# Designing a minibinder for a Pif1-like 2B domain-containing protein

The target is a eukaryotic DNA helicase Pif1-like 2B domain-containing protein.

Target sequence: MPRRSRMYWSADRARDGSARDQSTLTDHPPEYLHSINIPSLPPSELALKVGAPIMLIWNLRQEGGLCNGTRLIITGLYDWNITARIIAGDYKAAEYTIPRVPLETTEGQLSFTLRRVQFPIRLCFAMTINKS

Starting binder sequence: MTIEEELAVLRERLEEVTDELLERLAESHGPKLKYEVMFLLVNQVDDFDGSSHFGGKPIKAENIRLAIERKAILRRMNELEEAQQ

Co-folded model of the target and the binder:
């Protein structure tokens, strides 16, 4: 049965620019990696509730069906996925499954590559204006 | 095999399939569109066939098969978790 609220921590790993493994030999303790907050990545900690508004963090094109910044309402919380419905005004919107996926920083954002496994979302607290 | 042991095996497989699928999507559709195609596959895999395209490029049958496998793994994991409650 899905839970009504849940805390999700990302699984973070660091690689230098040569794609070396993020093994325990890195100079980056887990607490430090979790503290990193970059707009192109979801937060390490997601405190989610059914009914909470969220925004997708996708590098989407217009032709993909869902635009970057699409707002949704969480309808279900599971261990390895969540479900959410698009905020579509007058429509009955379909329920979508949002997976946890590995997301990596791009070159130049950090001195290393951060690989974060997390839902590609951010909480969107009411009154958010579409930035398209 | 216990529920906990089966979940551990399925979790590892889910991660492997997810990584493989994203790598293959990056090869076929590029490093940025891979997530969009992944999202479509996660949500609409049953609507895809050998003629399916995204961004002017075909969605390969092997990638559809991986998405189907991923969906089945996730369904099984959710069933096992419900059985523990």
């Amino acid at each position: 049965m899905p839970r009504r609220s849940r805390m999700y921590w990302s699984a973070d790993r660091a690689r230098d620019g040569s794609a070396r493994d993020q093994s325990t030999l890195t100079d980056h303790p887990p607490e430090y990696l979790h503290s990193i907050n970059i707009p192109s990545l979801p937060p390490s900690e997601l405190a989610l509730k059914v009914g909470a508004p969220i925004m997708l963090i996708w590098n989407l094109r217009q032709e993909g069906g869902l635009c970057n910044g699409t707002r949704l309402i969480i309808t279900g919380l599971y261990d390895w996925n969540i479900t959410a419905r698009i905020i579509a005004g007058d429509y009955k919107a379909a329920e979508y499954t949002i997976p946890r996926v590995p997301l990596e920083t791009t070159e130049g954002q950090l001195s290393f590559t951060l690989r974060r496994v997390q839902f590609p979302i951010r909480l969107c607290f009411a009154m958010t204006i579409n930035k398209s | 095999m216990t529920i906990e042991e089966e979940l551990a095996v399925l979790r590892e497989r889910l991660e492997e399939v997810t990584d493989e699928l994203l790598e293959r999507l990056a090869e076929s559709h590029g490093p940025k569109l891979k997530y969009e195609v992944m999202f479509l596959l996660v949500n609409q895999v049953d609507d895809f066939d050998g003629s399916s395209h995204f961004g002017g490029k075909p969605i390969k049958a092997e990638n559809i098969r991986l998405a189907i496998e991923r969906k089945a793994i996730l369904r099984r994991m959710n069933e096992l978790e419900e059985a523990q409650q």

All structures and binding outcomes here are computed predictions, not measurements.

## 1. R11E + K32E + F54P + M77Q

Binder R11 (helix 1) and M77 (helix 3) both rest on target W80, while binder K32 (helix 2) and F54 (a loop) make no lasting contact. Predicted affinity falls, so the starting design remains the baseline.

Q77 still lies against the tryptophan, but E11 only grazes it, and binder E81 loses its packing on target D79. Poorer cover for the tryptophan ring may be the cost.

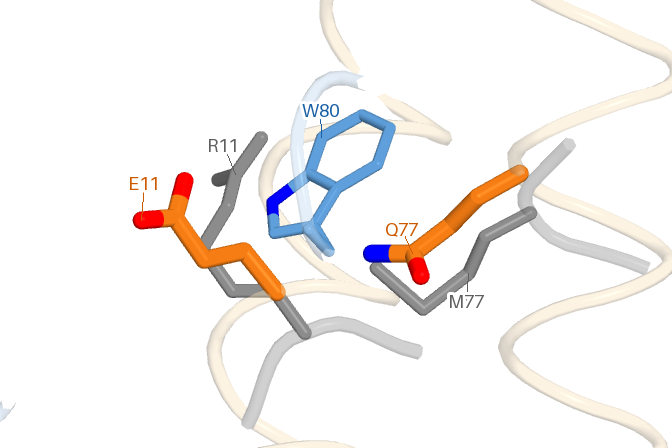
R11E and M77Q beside target W80, with old side chains in gray, new ones in orange and target residues in blue. The close-ups each come from a single predicted structure, whose polar contacts are dashed; the description keeps to bonds found in a majority of the models.

## 2. R11L + L22M + F39Y + F54Y

In helix 1, binder R11 touches target W80, and L22 touches target V101 and P102. Binder F39 (helix 2) sits against target W58, L66 and Y96, while F54 has no steady partner. Predicted binding is far weaker, and the baseline stays.

The binder has no reliable placement. A hydroxyl at position 39 might be hard to bury among hydrophobic residues, but any of these mutations could contribute.

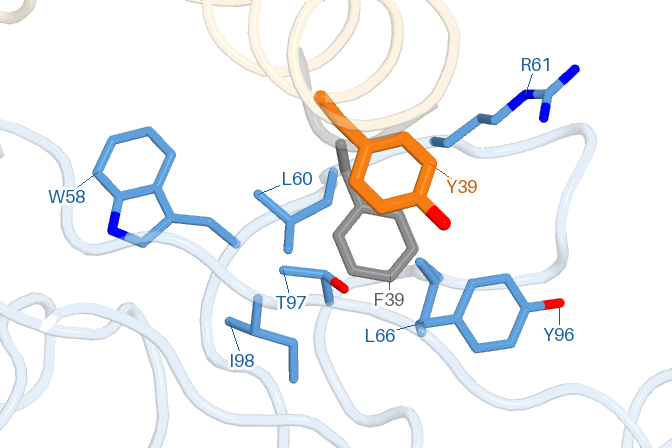
F39Y among target W58, L60, R61, L66, Y96, T97 and I98.

## 3. R11L + D19E + F39Y + E81M

R11L and F39Y recur with two other mutations. Binder D19 (helix 1) forms a salt bridge with target R115, and binder E81 (helix 3) touches target W80 and the like-charged D79. The variant ranks far lower and is dropped.

Again the complex is too uncertain to interpret. Suspicion falls on the shared pair, although neither mutation is tested alone.

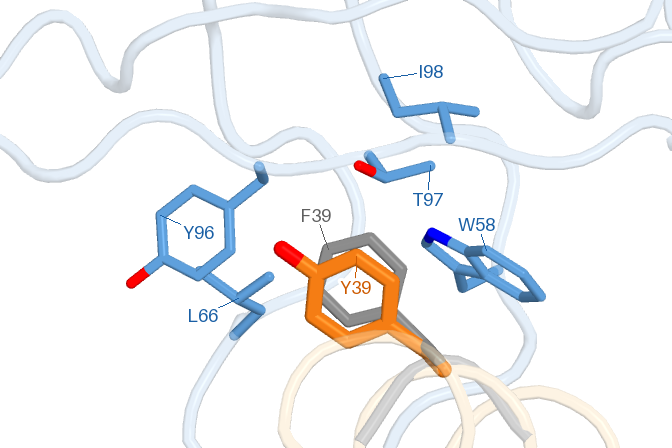
F39Y laid onto the baseline pose, with target W58, L66, Y96, T97 and I98.

## 4. K32R + Y35L + E36L

In helix 2, binder Y35 contacts target W58, V101 and L103 and hydrogen bonds to the P102 backbone. Binder E36 touches target L60 and bonds to the R61 backbone, while K32 is free. These mutations are predicted to impair binding and are not kept.

R32 stays free, L36 meets target W58, and L35 retains only target V101 and L103. Leucine side chains cannot make either hydrogen bond, which probably outweighs the contacts gained elsewhere.

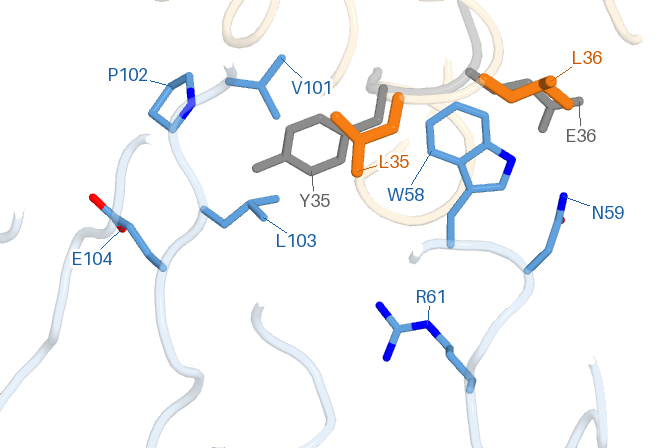
Y35L and E36L with target W58, N59, R61 and V101 to E104.

## 5. F39V + N78Y + E82L

Binder F39 occupies the hydrophobic patch around target W58. In helix 3, binder N78 brushes target Y78 and N81, and binder E82 brushes target M1. Predicted affinity falls sharply, leaving the baseline in place.

No dependable pose emerges. Valine may be too short to fill the patch, though the helix 3 mutations could also be responsible.

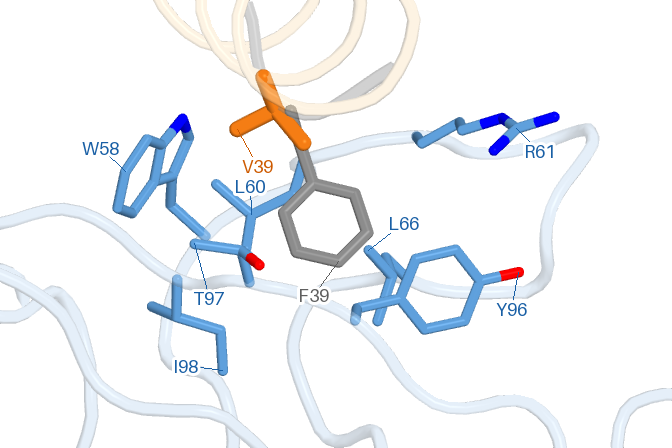
F39V among target W58, L60, R61, L66, Y96, T97 and I98.

## 6. L14F + N78D

Binder L14 (helix 1) leans on target W80, and binder N78 lightly touches target Y78 and N81. The pair is expected to hurt and is discarded.

F14 has no stable contact, D78 only skims target W80, and binder L22 loses target V101. The larger ring may disturb how helix 1 sits, and the new acid may be unwelcome near target D79.

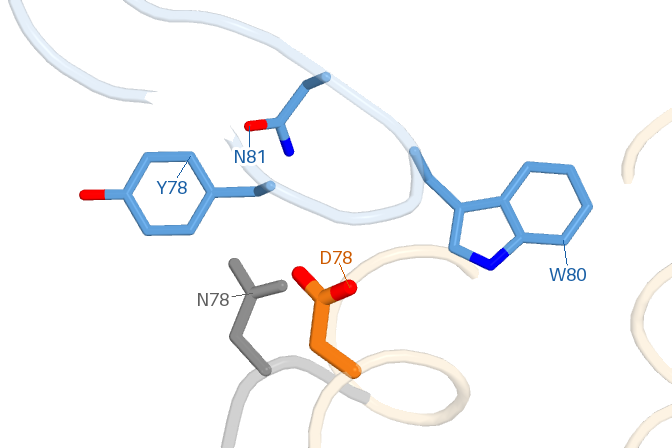
Binder N78D beside target Y78, W80 and N81.

## 7. F54S + Q85M

Binder F54 has no regular partner, and the terminal Q85 only grazes target M1. Predicted binding is about the same, and the baseline is retained.

Neither new residue engages the target, consistent with the old ones contributing little in this pose.

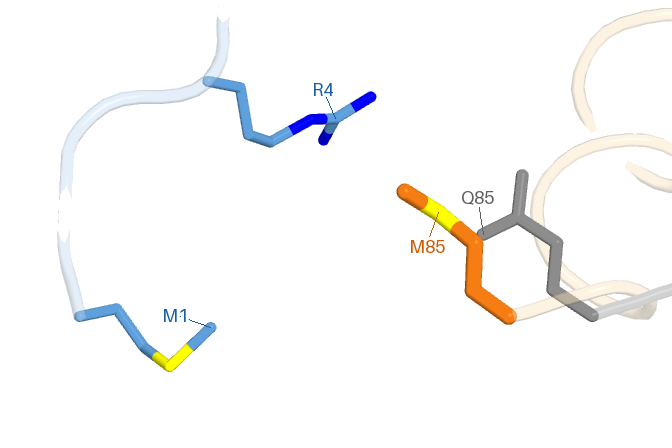
Q85M near target M1 and R4.

## 8. L22M + L40M + N43R

Binder L22 rests on target V101 and P102. In helix 2, L40 is unengaged, while N43 lies against target Y96 and T97 and hydrogen bonds to the T97 backbone. The variant ranks far below the baseline and is set aside.

Its placement on the target is uncertain. A long, charged arginine may fail to reproduce asparagine's close fit to the target strand, but the methionines cannot be excluded.

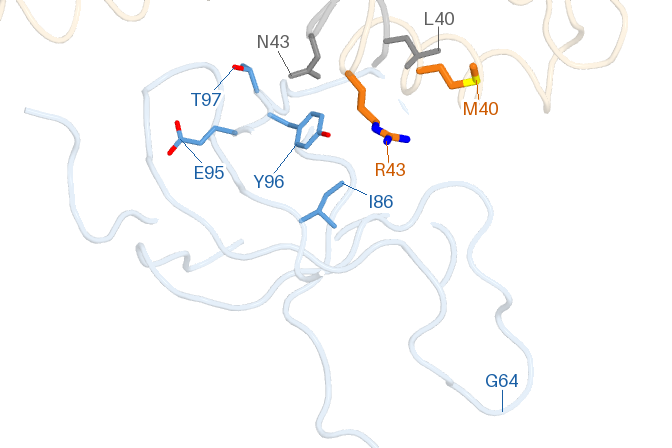
N43R and L40M with target G64, I86, E95, Y96 and T97.

## 9. K32E + M77Q

Two mutations from variant 1 return, at the unengaged binder K32 and at M77, which covers target W80. Predicted binding is weaker, so neither is adopted.

E32 stays free, and Q77 both touches and hydrogen bonds to target W80. Some contacts appear elsewhere, but binder N43 loses its packing on target Y96, as does binder E81 on target D79. The tryptophan may prefer a nonpolar neighbor even to a hydrogen bond, though the charge reversal could also matter.

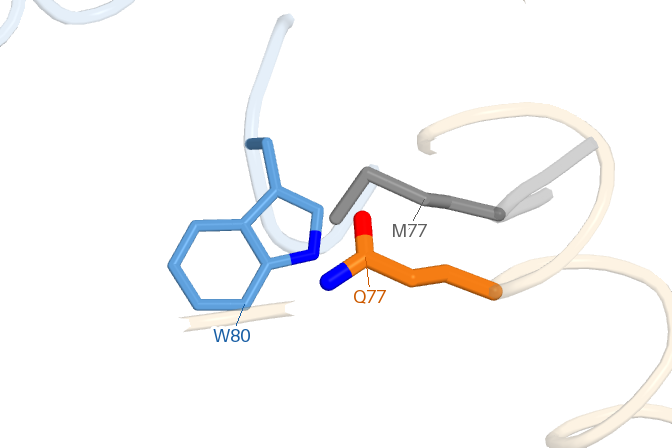
M77Q beside target W80.

## 10. K32V + F54A + L74F + E82K

Binder L74 (helix 3) sits on target W80 and N81. Binder E82 grazes target M1, and K32 and F54 have no firm contacts. Predicted affinity falls, and the baseline holds.

F74 lies against target P99 instead, V32 brushes target N59 and R61, and A54 and K82 are free. Leaving the tryptophan is a plausible cause.

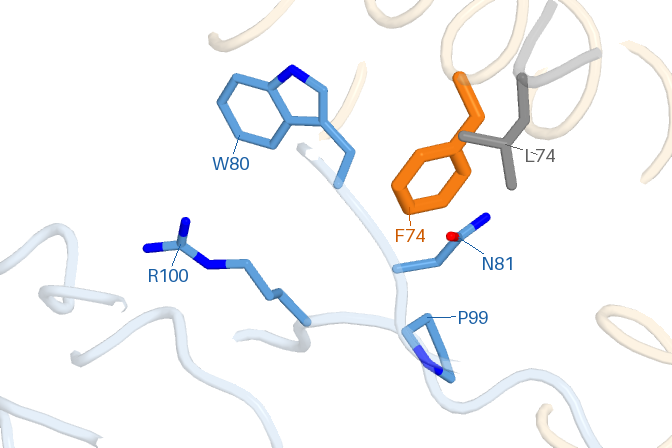
L74F with target W80, N81, P99 and R100.

## 11. S51I + F54R + E81R + E82S

Binder loop residues S51 and F54 do not engage the target. Binder E81 touches target W80 and the like-charged D79, and binder E82 skims target M1. Predicted affinity rises, and this variant becomes the baseline.

R81 keeps both contacts and forms a salt bridge with target D79, while the other new residues are free. The pose shifts, parting binder L14 from target W80 and binder E36 from target L60. Turning repulsion into attraction may help in this pose, but that mutation is not isolated.

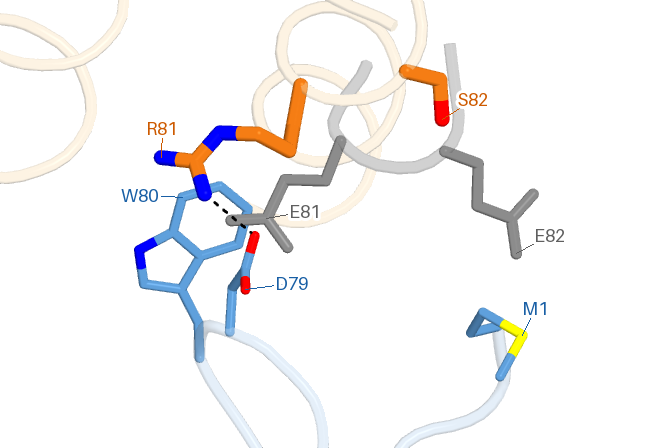
E81R and E82S with target M1, D79 and W80.

## 12. G50P + R70M + R81E

Binder G50 is a free loop residue, R70 (helix 3) grazes target P99 and R100, and binder R81 pairs with target D79. Predicted binding is stronger, and all three mutations carry forward.

The pose shifts again, with M70 settling on target P99. The restored E81 is still near target D79, but now bonds to its backbone and forms a salt bridge with target R6. Binder N78 gains contact with target Y78 and a hydrogen bond to target N81. Either charge thus seems workable at binder position 81, given a partner. Proline may also stiffen the loop, so credit remains shared.

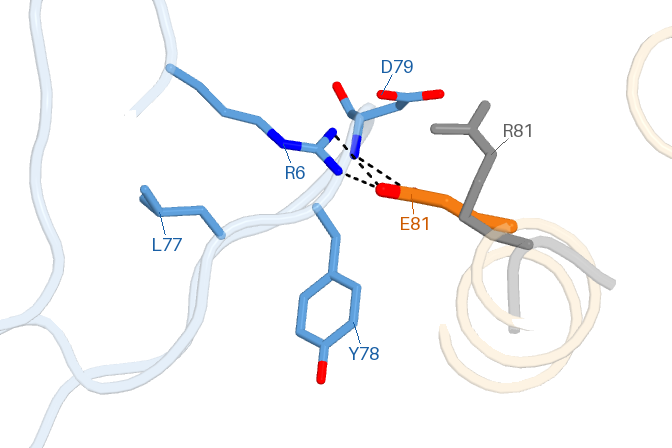
R81E, with the old binder laid onto the new pose, beside target R6, L77, Y78 and D79.

## 13. T18V + E81S

Binder T18 (helix 1) touches target P102, and binder E81 engages target R6, Y78 and D79. Predicted affinity is essentially unchanged, and the baseline stays.

V18 keeps the proline contact. In a shifted pose, S81 hydrogen bonds to target D79 and W80, and binder N78 bonds to their backbones. These bonds may offset the lost salt bridge.

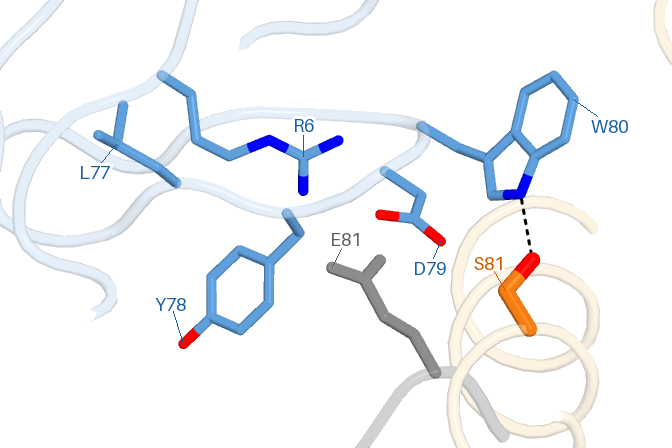
E81S with target R6, L77, Y78, D79 and W80.

## 14. R11K + E36Q + N43F + M70Y

Binder R11, E36 and M70 touch target W80, L60 and P99, respectively. Binder N43 touches target Y96 and bonds to the T97 backbone. The combination ranks lower and is not kept.

K11 and Y70 keep their partners, and Q36 moves to target W58. F43 reaches target L56, Y96 and I98 but gives up the hydrogen bond. As the pose shifts, binder Y35 loses target V101 and L103, and binder F39 loses target Y96. The added bulk may displace helix 2.

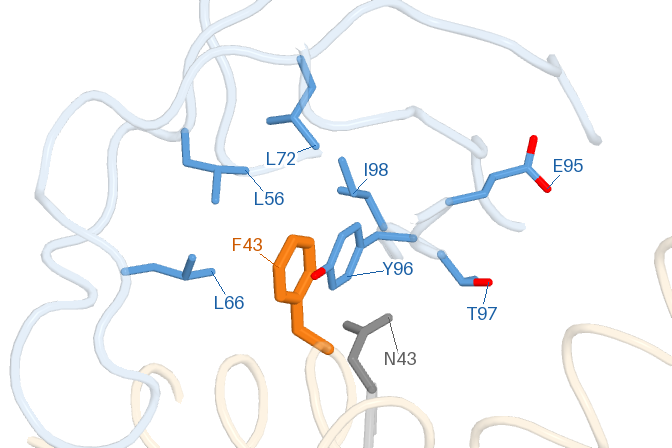
N43F among target L56, L66, L72 and E95 to I98.

## 15. L74H + N78V + E81N

Binder L74 touches target W80 and N81, binder N78 engages target Y78 and N81, and binder E81 bonds to target R6 and the D79 backbone. Predicted binding is much weaker, so the baseline stands.

The binder shifts, leaving H74 on target P99, while V78 and the new asparagine only graze target N81 and D79, respectively. Helix 3 appears to lose much of its hold on this target loop.

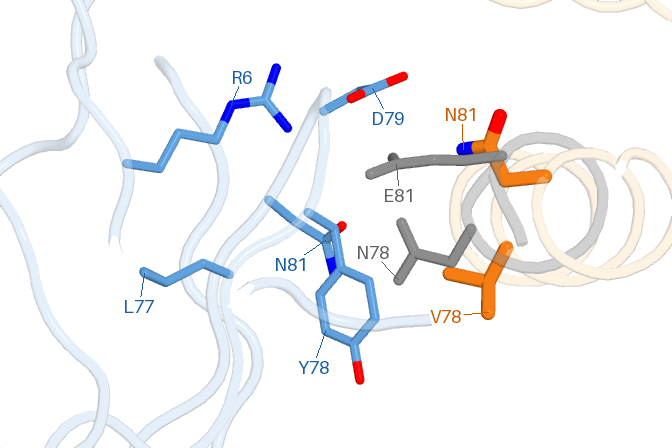
Binder E81N and N78V with target R6, L77, Y78, D79 and N81.

## 16. T18W + N78Y

Binder T18 rests on target P102, while binder N78 touches target Y78 and hydrogen bonds to target N81. The pair is predicted to impair binding severely and is dropped.

There is no trustworthy pose to inspect. Either large ring could crowd the interface, and N78Y also appears in variant 5, which fares similarly.

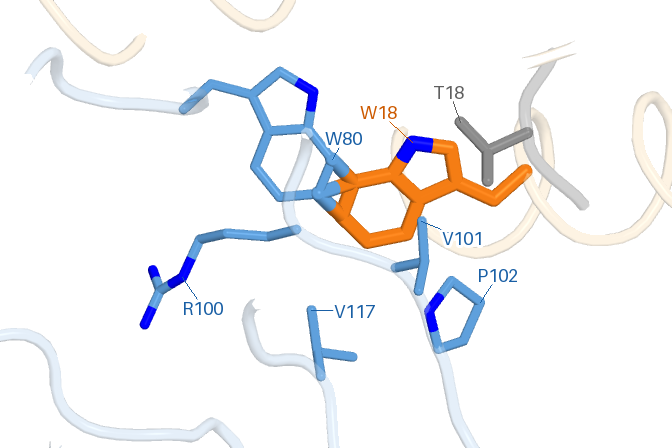
T18W with target W80, R100, V101, P102 and V117.

## 17. R11E + R54Y

Binder R11 lies on target W80, and binder R54 has no settled contact. These mutations are expected to help, and both enter the baseline.

E11 keeps the tryptophan contact. Y54 lies against target R61 and E63 and hydrogen bonds to the R61 backbone. The binder G55 backbone also bonds to target E63, and binder L40 meets target G64. Recruiting the loop is the likeliest reason, though E11 may contribute. Both residues appear in lower-ranked variants (1 and 2), so a group's outcome need not apply to each member.

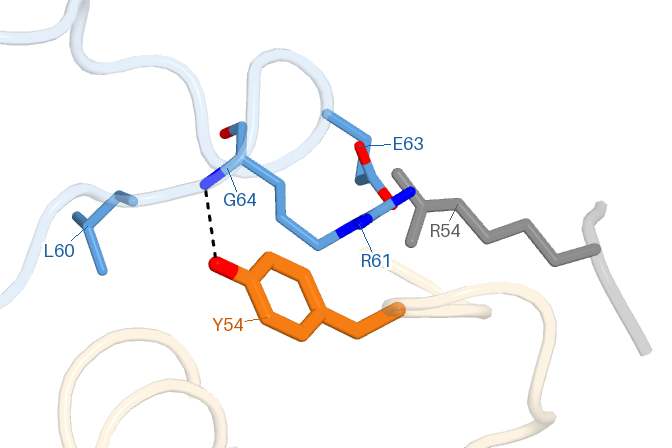
R54Y, with the old binder laid onto the new pose, beside target L60, R61, E63 and G64.

## 18. F39L + Y54M + E81F

Binder F39 now contacts target L56, W58, L60, Y96 and I98, and binder Y54 holds target R61 and E63. Binder E81 forms salt bridges with target R3 and R6. Predicted affinity falls, and the baseline is unchanged.

L39 loses target L60 and Y96, M54 disengages, and F81 touches only target D79. Binder E15 gains salt bridges with target R13 and R115, apparently too little to compensate.

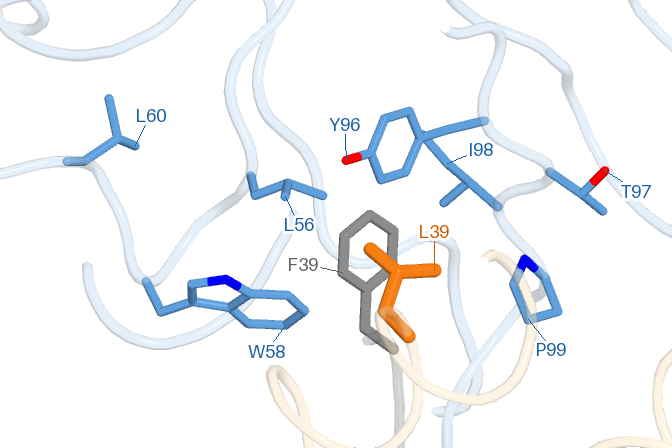
F39L among target L56, W58, L60 and Y96 to P99.

## The resulting design

Variant 17 is the best overall and ranks far higher than the start. It carries R11E + G50P + S51I + F54Y + R70M + E82S, and its interface is predicted with confidence.

Final binder sequence: MTIEEELAVLEERLEEVTDELLERLAESHGPKLKYEVMFLLVNQVDDFDPISHYGGKPIKAENIRLAIEMKAILRRMNELESAQQ

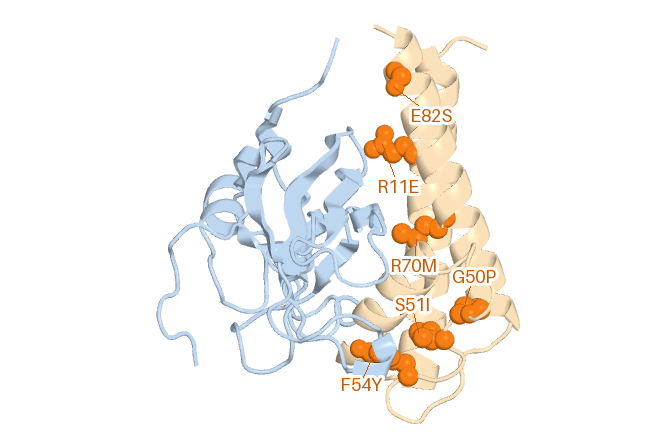
The whole final complex, with the target in pale blue, the binder in pale orange and side chains that differ from the start as orange spheres.

## What this target wants from a binder

On binder helix 2, the predictions favor phenylalanine at 39 for the hydrophobic patch around target W58 and Y96. They also favor tyrosine at 35 and asparagine at 43, which combine packing with hydrogen bonds to the target backbone. In the binder loop, tyrosine at 54 extends the interface to target R61 and E63.

Around target W80, the favored design keeps nonaromatic hydrophobic side chains at binder L14, L74 and M77, with M70 on target P99. Binder N78 hydrogen bonds to target N81. Binder position 81 suits a polar residue that finds a partner, such as glutamate reaching target R3 and R6. On helix 1, a small residue at 18 fits against target P102, and binder D19 pairs with target R115.

The predictions argue against replacing binder F39, removing the hydrogen bonds of Y35 and N43, putting bulky rings at 14, 18, 43, 74 or 78, or making 77 polar. Because every variant combines mutations, each of these preferences remains an inference.